# Designing a minibinder against a GNAT family acetyltransferase

The target is a GNAT family acetyltransferase from Gammaproteobacteria, possibly one domain of a larger protein. The binder is a 66-residue miniprotein.

Target sequence: MEYRLARENELEALAVLFHEYRSTSISLDNLASLSDSEAWLKARFKHQDAVFILALEETKIVGFITLYQGFSSVSLEKYWILNDLYVRVSVRGKGCAKELMVFAHAYAVETGAKGIELETGEHNLIAQSLYDGLGYVENSHYKHYFWHAKENEDEED

Starting binder: MKYEVDYVLVKAEKFEEIIEEQMKELGLTREELEKIIKEKVPGKFLRKLEINGEVWYFVKLLRKVD

Structure prediction before any mutation:
Amino acid sequence: MEYRLARENELEALAVLFHEYRSTSISLDNLASLSDSEAWLKARFKHQDAVFILALEETKIVGFITLYQGFSSVSLEKYWILNDLYVRVSVRGKGCAKELMVFAHAYAVETGAKGIELETGEHNLIAQSLYDGLGYVENSHYKHYFWHAKENEDEED
Amino acid sequence: MKYEVDYVLVKAEKFEEIIEEQMKELGLTREELEKIIKEKVPGKFLRKLEINGEVWYFVKLLRKVD
Repeated sequence: MEYRLARENELEALAVLFHEYRSTSISLDNLASLSDSEAWLKARFKHQDAVFILALEETKIVGFITLYQGFSSVSLEKYWILNDLYVRVSVRGKGCAKELMVFAHAYAVETGAKGIELETGEHNLIAQSLYDGLGYVENSHYKHYFWHAKENEDEED
Repeated sequence: MKYEVDYVLVKAEKFEEIIEEQMKELGLTREELEKIIKEKVPGKFLRKLEINGEVWYFVKLLRKVD
């Protein structure tokens, strides 16, 4: 198993696994196509909005992490947001998820980041156990709010 | 010649093979490789890690672009 950052010419192959990941999401509506998933990855790569860590079994992509950049105005530091972690079912239970996370930690150190922020579902006990075992500390002292721009774009008065 | 820095995590037994291949492909000595990387990004060329009792290396490599 090899781990490295995705290259531009690997985004089409990554899109297959990324689309598979999206299909297992608890999101209500996932009508977006494989080509939409590919276009999304290409846009994030082109604009340097995201970094993708790959798990490779020989030449086959079998897992990935998505990192977004975050910035703390209070501490004046960059950090990483681990937005996605996925491994193909065929390689689960073999330590691939942990090895991907270790890559992300080493990458955070080597890029001078403050740390890594992530969130997981309150009922996702497998993911919670992984993060706890890797030394992540839960932070439940904040309320999170969201405003829906799309539901408000057509308001007329 | 333009280079980008790749970050790679591999088991220790694959490390020497990967470094040898990169030096051959780029026509660089290890010292030249490390010097170019140091000029492009901060941090260590190589970090030794342990995952489940096995030794791994987190290493920076060069890739030609354009």

The target's site spans a strand (Glu2 to Leu5), the loop residue Arg7 and a helical face running from Lys98 to Glu110. All structures here are models, and every verdict on binding is computed from them rather than measured. Each step mutates the baseline, the best design so far.

## Step 1: G43N + R63G

Binder Gly43, in a loop, grazes target Glu110, while Arg63, on the third strand, rests against the like-charged target Arg7. What do asparagine and glycine do here?

Prediction: The variant ranks far lower. Neither new residue keeps a steady contact, and binder Phe58 loses target Tyr107 and Glu110. Either mutation could be responsible.

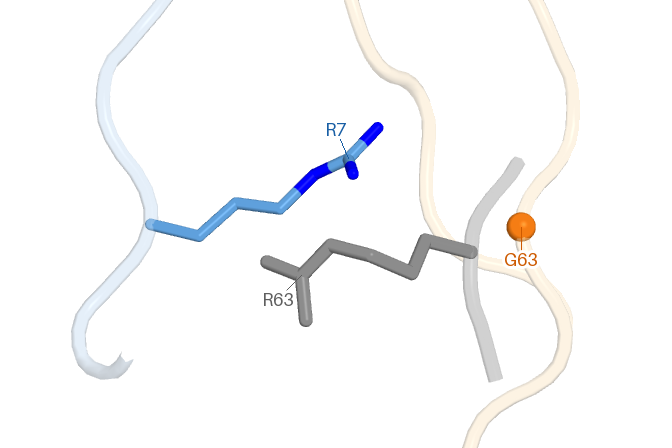
R63G near target Arg7, with the old side chain gray, the new one orange and target residues blue. Dashes in these pictures mark polar contacts in a single prediction; the discussion ignores those that don't recur across predictions.

## Step 2: Y7L + R63W

Binder Tyr7, on the first strand, touches target Leu5 and Tyr107, and Arg63 meets target Arg7. How do leucine and tryptophan compare?

Prediction: Predicted binding is weaker. Leu7 touches target Tyr107 and Glu110, and Trp63 lies against target Arg4 and Arg7. Binder Phe58 loses target Tyr107, which may contribute, but the mutations' effects cannot be separated.

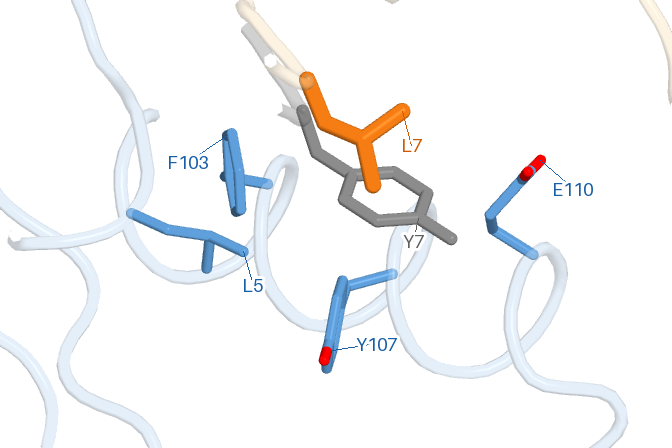
Y7L with target Leu5, Phe103, Tyr107 and Glu110.

## Step 3: K44R

Binder Lys44, in a loop, hydrogen-bonds through its backbone to target Glu110. What does arginine change?

Prediction: The rank is about the same. Arg44 keeps the bond, plausibly because both side chains leave the backbone similarly placed. The baseline stays.

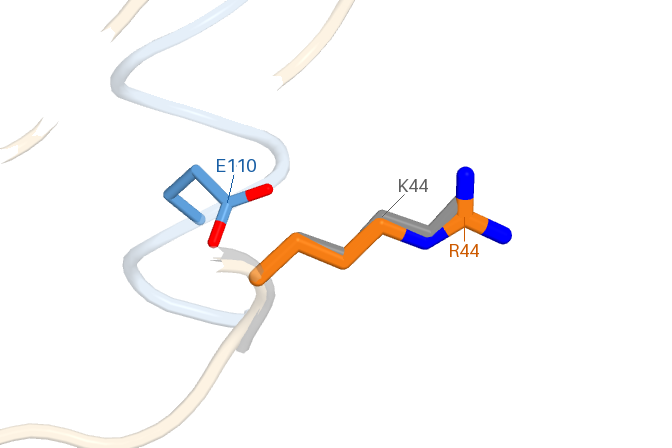
K44R beside target Glu110.

## Step 4: Y7V

Binder Tyr7 lies against target Leu5 and Tyr107. How does the smaller valine fare?

Prediction: It comes out behind in the prediction. Val7 forms a backbone hydrogen bond with target Leu5 and touches Phe103, but loses Tyr107. It is probably too short to span this patch.

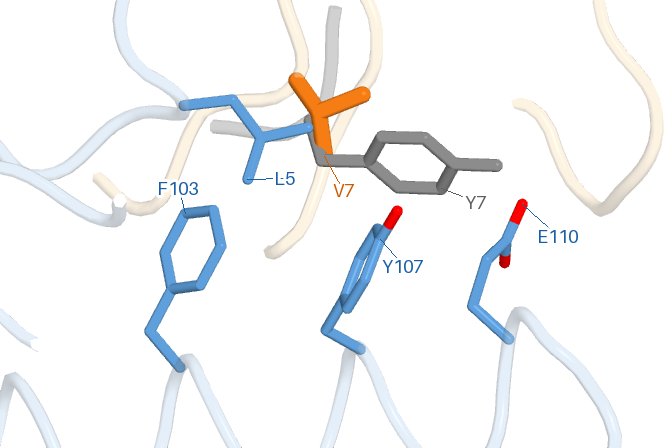
Y7V with target Leu5, Phe103, Tyr107 and Glu110.

## Step 5: F58V

Binder Phe58, on the third strand, sits against target Phe103, Ala106, Tyr107 and Glu110. What happens with valine?

Prediction: Predicted binding is far weaker, and the binder cannot be placed reliably. A broad ring likely covers this mostly nonpolar helix face as valine cannot.

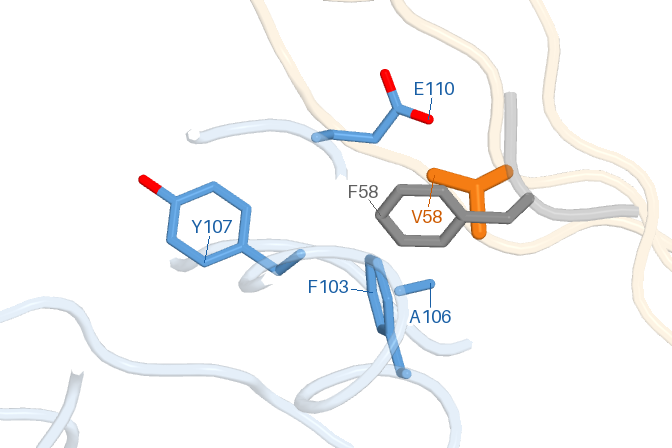
F58V with target Phe103, Ala106, Tyr107 and Glu110.

## Step 6: D6G + F58I

Binder Asp6, on the first strand, forms a salt bridge with target Arg7, and Phe58 covers the target helix. What follows from glycine and isoleucine?

Prediction: The design falls far behind in the prediction, with an uncertain pose. Losing the ring may suffice, as in step 5, but glycine also removes a charge and could loosen the strand.

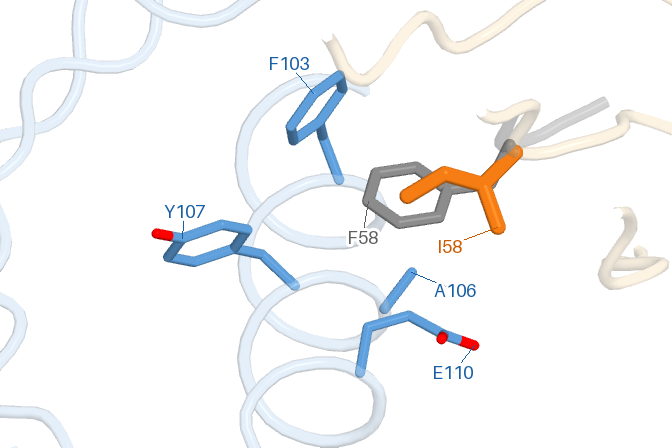
F58I with target Phe103, Ala106, Tyr107 and Glu110.

## Step 7: L9K

Binder Leu9, on the first strand, pairs its backbone with target Tyr3 and nestles against Tyr3 and Phe103. How does lysine do?

Prediction: It ranks much lower. Lys9 keeps those contacts and adds a salt bridge to target Glu99, though binder Trp56 loses target Tyr3 and binder Ile51 loses target Lys98. Confining a charge between aromatic rings probably costs more than the bridge repays.

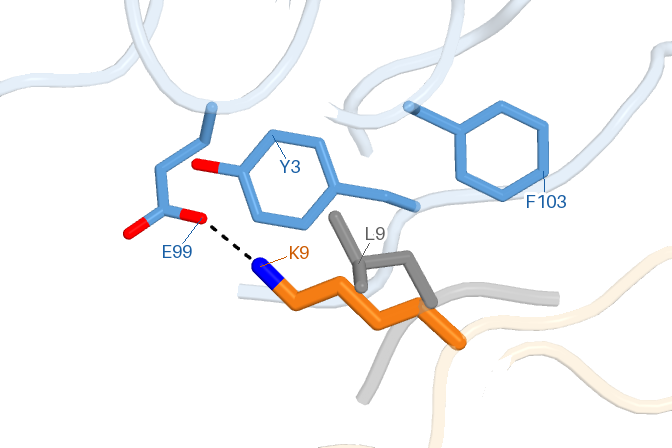
L9K with target Tyr3, Glu99 and Phe103.

## Step 8: V10L + F58Y

Binder Val10 only brushes target Glu2, whereas Phe58 lies broadly on the target helix. What do a longer side chain and an added hydroxyl bring?

Prediction: Predicted binding is much weaker. Leu10 has no lasting contact. Tyr58 keeps target Phe103 and Ala106 but loses Tyr107 and Glu110, and binder Tyr7 also loses target Tyr107. The hydroxyl may fit poorly, though it is not tested alone.

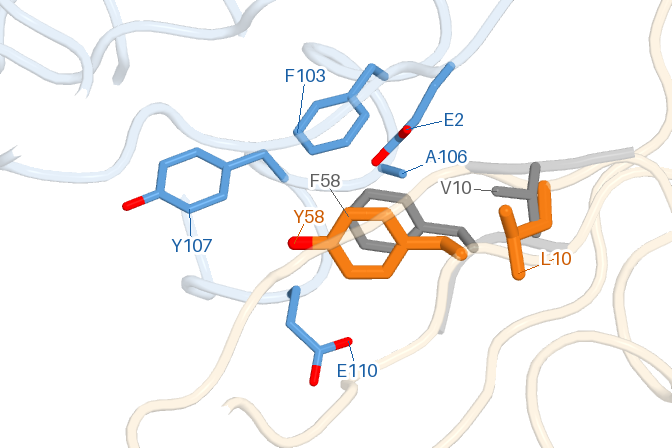
V10L + F58Y with target Glu2, Phe103, Ala106, Tyr107 and Glu110.

## Step 9: R63Y

Binder Arg63 touches target Arg7 despite their shared charge. What does neutral tyrosine do?

Prediction: The designs rank about level, and the baseline stays. Tyr63 makes no steady contact, so lost packing may offset relieved repulsion. Losing this contact therefore seems insufficient to explain step 1.

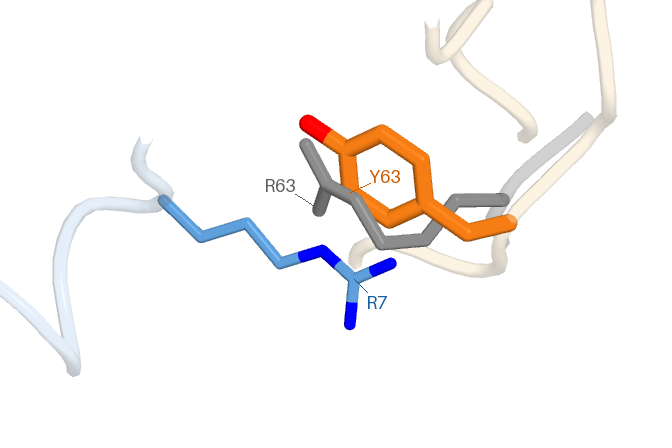
R63Y near target Arg7.

## Step 10: L9D + G43D

Binder Leu9 contacts target Tyr3 and Phe103, and Gly43 skims target Glu110. How do aspartates fare at both?

Prediction: The variant ranks far lower and has no dependable pose. Asp9 would bring charge into an aromatic patch, and Asp43 could repel target Glu110 or strain its loop. Either or both may matter.

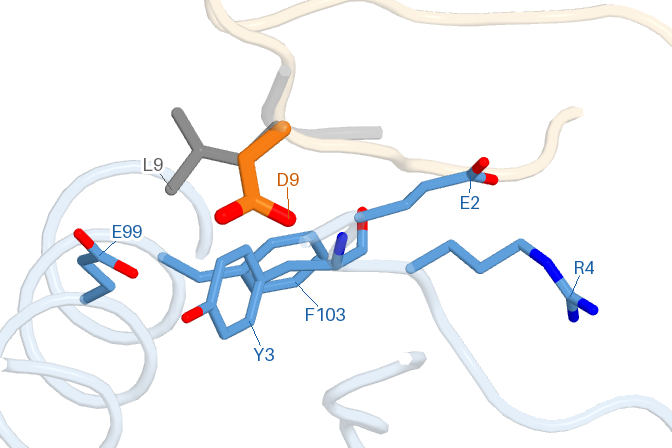
L9D, laid onto the baseline's pose, with target Tyr3, Glu99 and Phe103.

## Step 11: K14E

Binder Lys14, in the first helix, has no steady target contact. What does reversing its charge do?

Prediction: Predicted binding is essentially unchanged, probably because Glu14 also stays clear of the target. The baseline remains the starting design.

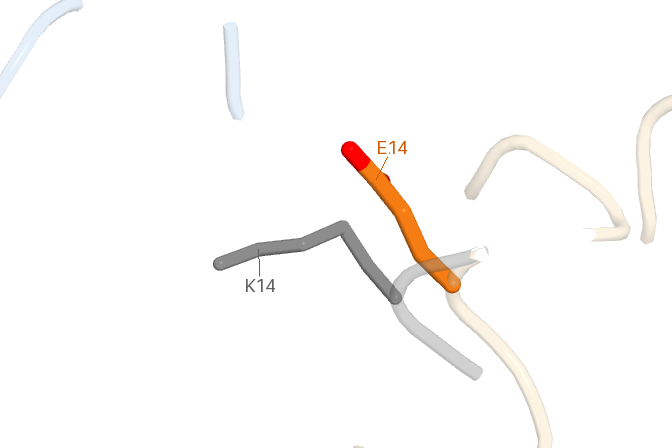
K14E, with no target residue close enough to draw.

## Step 12: V8R + N52D

Binder Val8, on the first strand, touches target Arg4, and Asn52, in a loop, hydrogen-bonds to target Lys98. What happens when both become charged?

Prediction: The pair comes out ahead in the prediction and becomes the baseline. Arg8 keeps contact with target Arg4 and forms a salt bridge with Glu2, although it nears target Arg7. Asp52 forms a salt bridge with target Lys98. Complementary charges at the site's edges likely help, but each mutation's share is unknown.

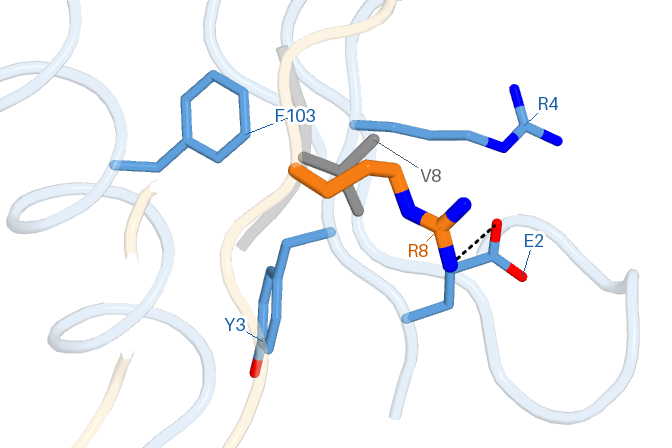
V8R with target Glu2, Tyr3, Arg4 and Phe103.

## Step 13: K44P

Binder Lys44 still offers a backbone hydrogen bond to target Glu110. How does proline, which lacks an amide hydrogen, compare?

Prediction: Predicted binding is stronger, and K44P joins the baseline. Pro44 has no steady target contact, but binder Tyr7 now touches and hydrogen-bonds to target Glu110. Proline may stiffen the loop or free that glutamate for a new partner.

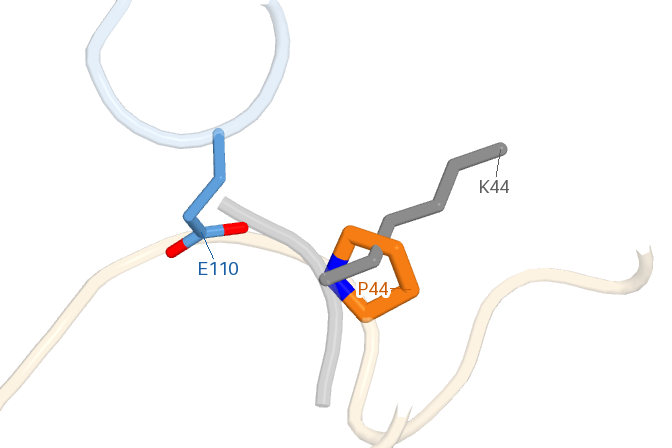
K44P near target Glu110.

## Step 14: W56Y

Binder Trp56, on the third strand, rests on target Tyr3 and Glu99. What does tyrosine do there?

Prediction: It ranks lower. Tyr56 gains a hydrogen bond to target Glu99 but loses Tyr3. Tryptophan's wider ring probably bridges the target's strand and helix better.

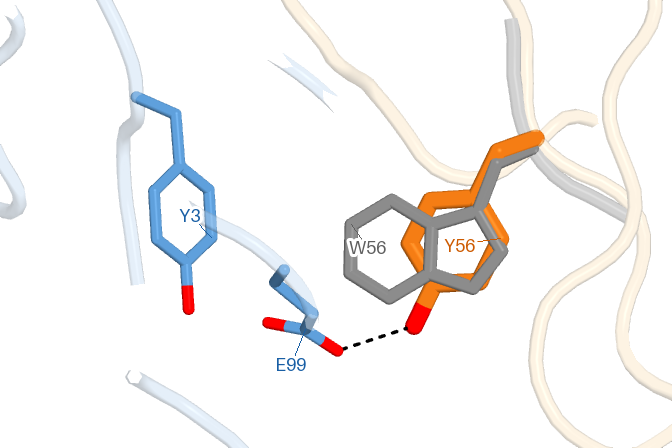
W56Y with target Tyr3 and Glu99.

## Step 15: Y7L

Binder Tyr7 now touches target Tyr107 and hydrogen-bonds to Glu110. How does leucine alone fare on this baseline?

Prediction: The rank barely moves, and Tyr7 stays. Leu7 loses target Glu110 but keeps Tyr107, unlike valine earlier, suggesting that reach matters more than the hydroxyl. This hints that R63W hurt in step 2, though the baseline has since changed.

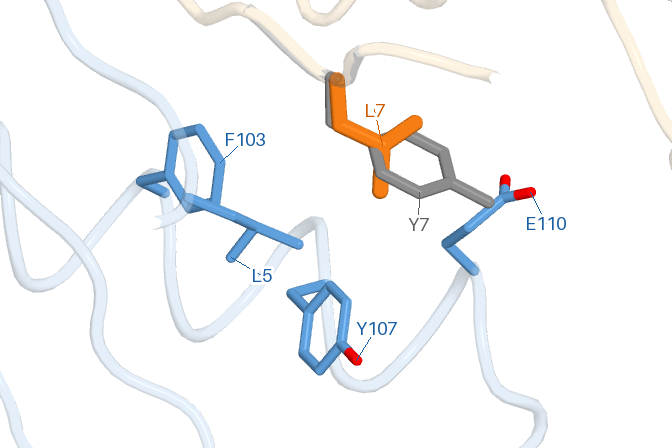
Y7L with target Leu5, Phe103, Tyr107 and Glu110.

## Step 16: D6Q + R8V

Binder Asp6 and Arg8 form salt bridges with target Arg7 and Glu2, respectively. What happens when both become neutral?

Prediction: The variant comes out behind in the prediction. Gln6 hydrogen-bonds to target Arg7 and Val8 touches target Glu2, but both bridges are gone. That loss is the likely cause, without singling out either mutation.

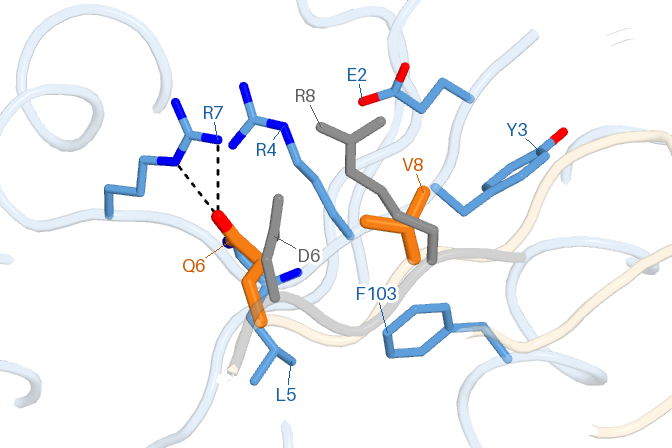
D6Q + R8V with target Glu2, Arg4 and Arg7.

## Step 17: Y7H + L9N

Binder Tyr7 meets target Tyr107 and Glu110. Leu9 pairs with the backbone of target Tyr3 and now touches Val102 and Phe103. How do histidine and asparagine compare?

Prediction: Predicted binding is far weaker, and the pose is unreliable. A polar residue at position 9 may again be unsuitable, though histidine could contribute.

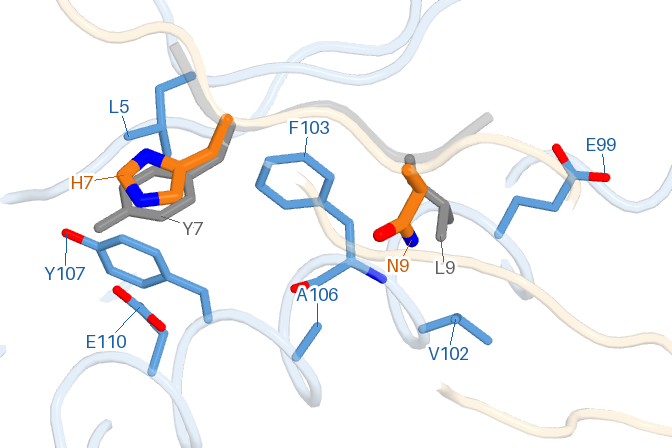
Y7H + L9N with target Val102, Phe103, Tyr107 and Glu110.

## Step 18: R47F + D52Q

Binder Arg47, on the second strand, now only grazes target Val109 and Glu110, while Asp52 forms a salt bridge with target Lys98. What do phenylalanine and glutamine bring?

Prediction: The design ranks far lower. Phe47 touches target Ala106, and Gln52 stays against target Lys98 without the bridge. Lost charge complementarity may contribute, but the contacts do not fully explain so large a drop.

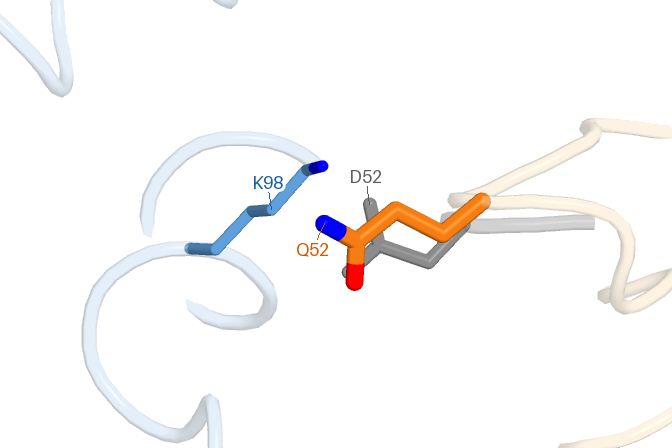
D52Q beside target Lys98.

## The resulting design

The best design carries V8R + K44P + N52D. It ranks higher than the start, and its interface is predicted with confidence.

Final binder: MKYEVDYRLVKAEKFEEIIEEQMKELGLTREELEKIIKEKVPGPFLRKLEIDGEVWYFVKLLRKVD

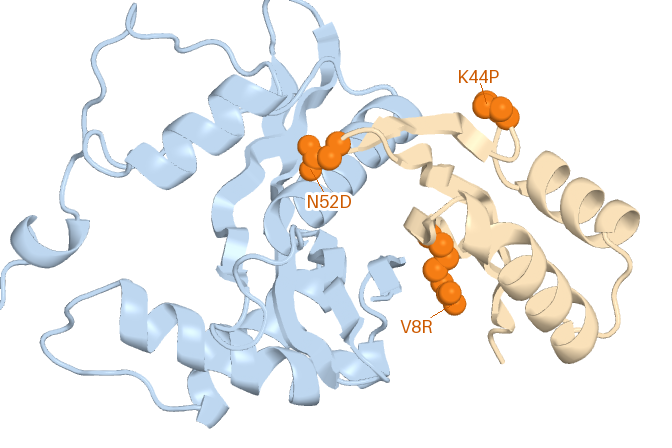
The final complex, with the target pale blue, the binder pale orange and side chains that differ from the start as orange spheres.

## What this target wants

The predictions favor a nonpolar center: binder Phe58 on target Phe103, Ala106 and Tyr107, Leu9 against target Val102 and Phe103, and Trp56 spanning target Tyr3 and Glu99. Binder position 7 appears to need enough length to reach target Tyr107, as tyrosine or leucine does. Binder Ile51 also lines the target helix, but is never varied.

Around that center, they favor complementary charges: binder Asp6 for target Arg7, Arg8 for target Glu2, and Asp52 for target Lys98, although these are only tested in paired mutations. Proline is favored at binder position 44, while Glu14 and Tyr63 make little difference.

They argue against charged or polar residues at binder position 9 and smaller side chains at 56 or 58. Every variant replacing Phe58 or Gly43 ranks far lower, though Gly43 is never changed alone. A new hydrogen bond or salt bridge does not appear to compensate for disturbing the nonpolar center.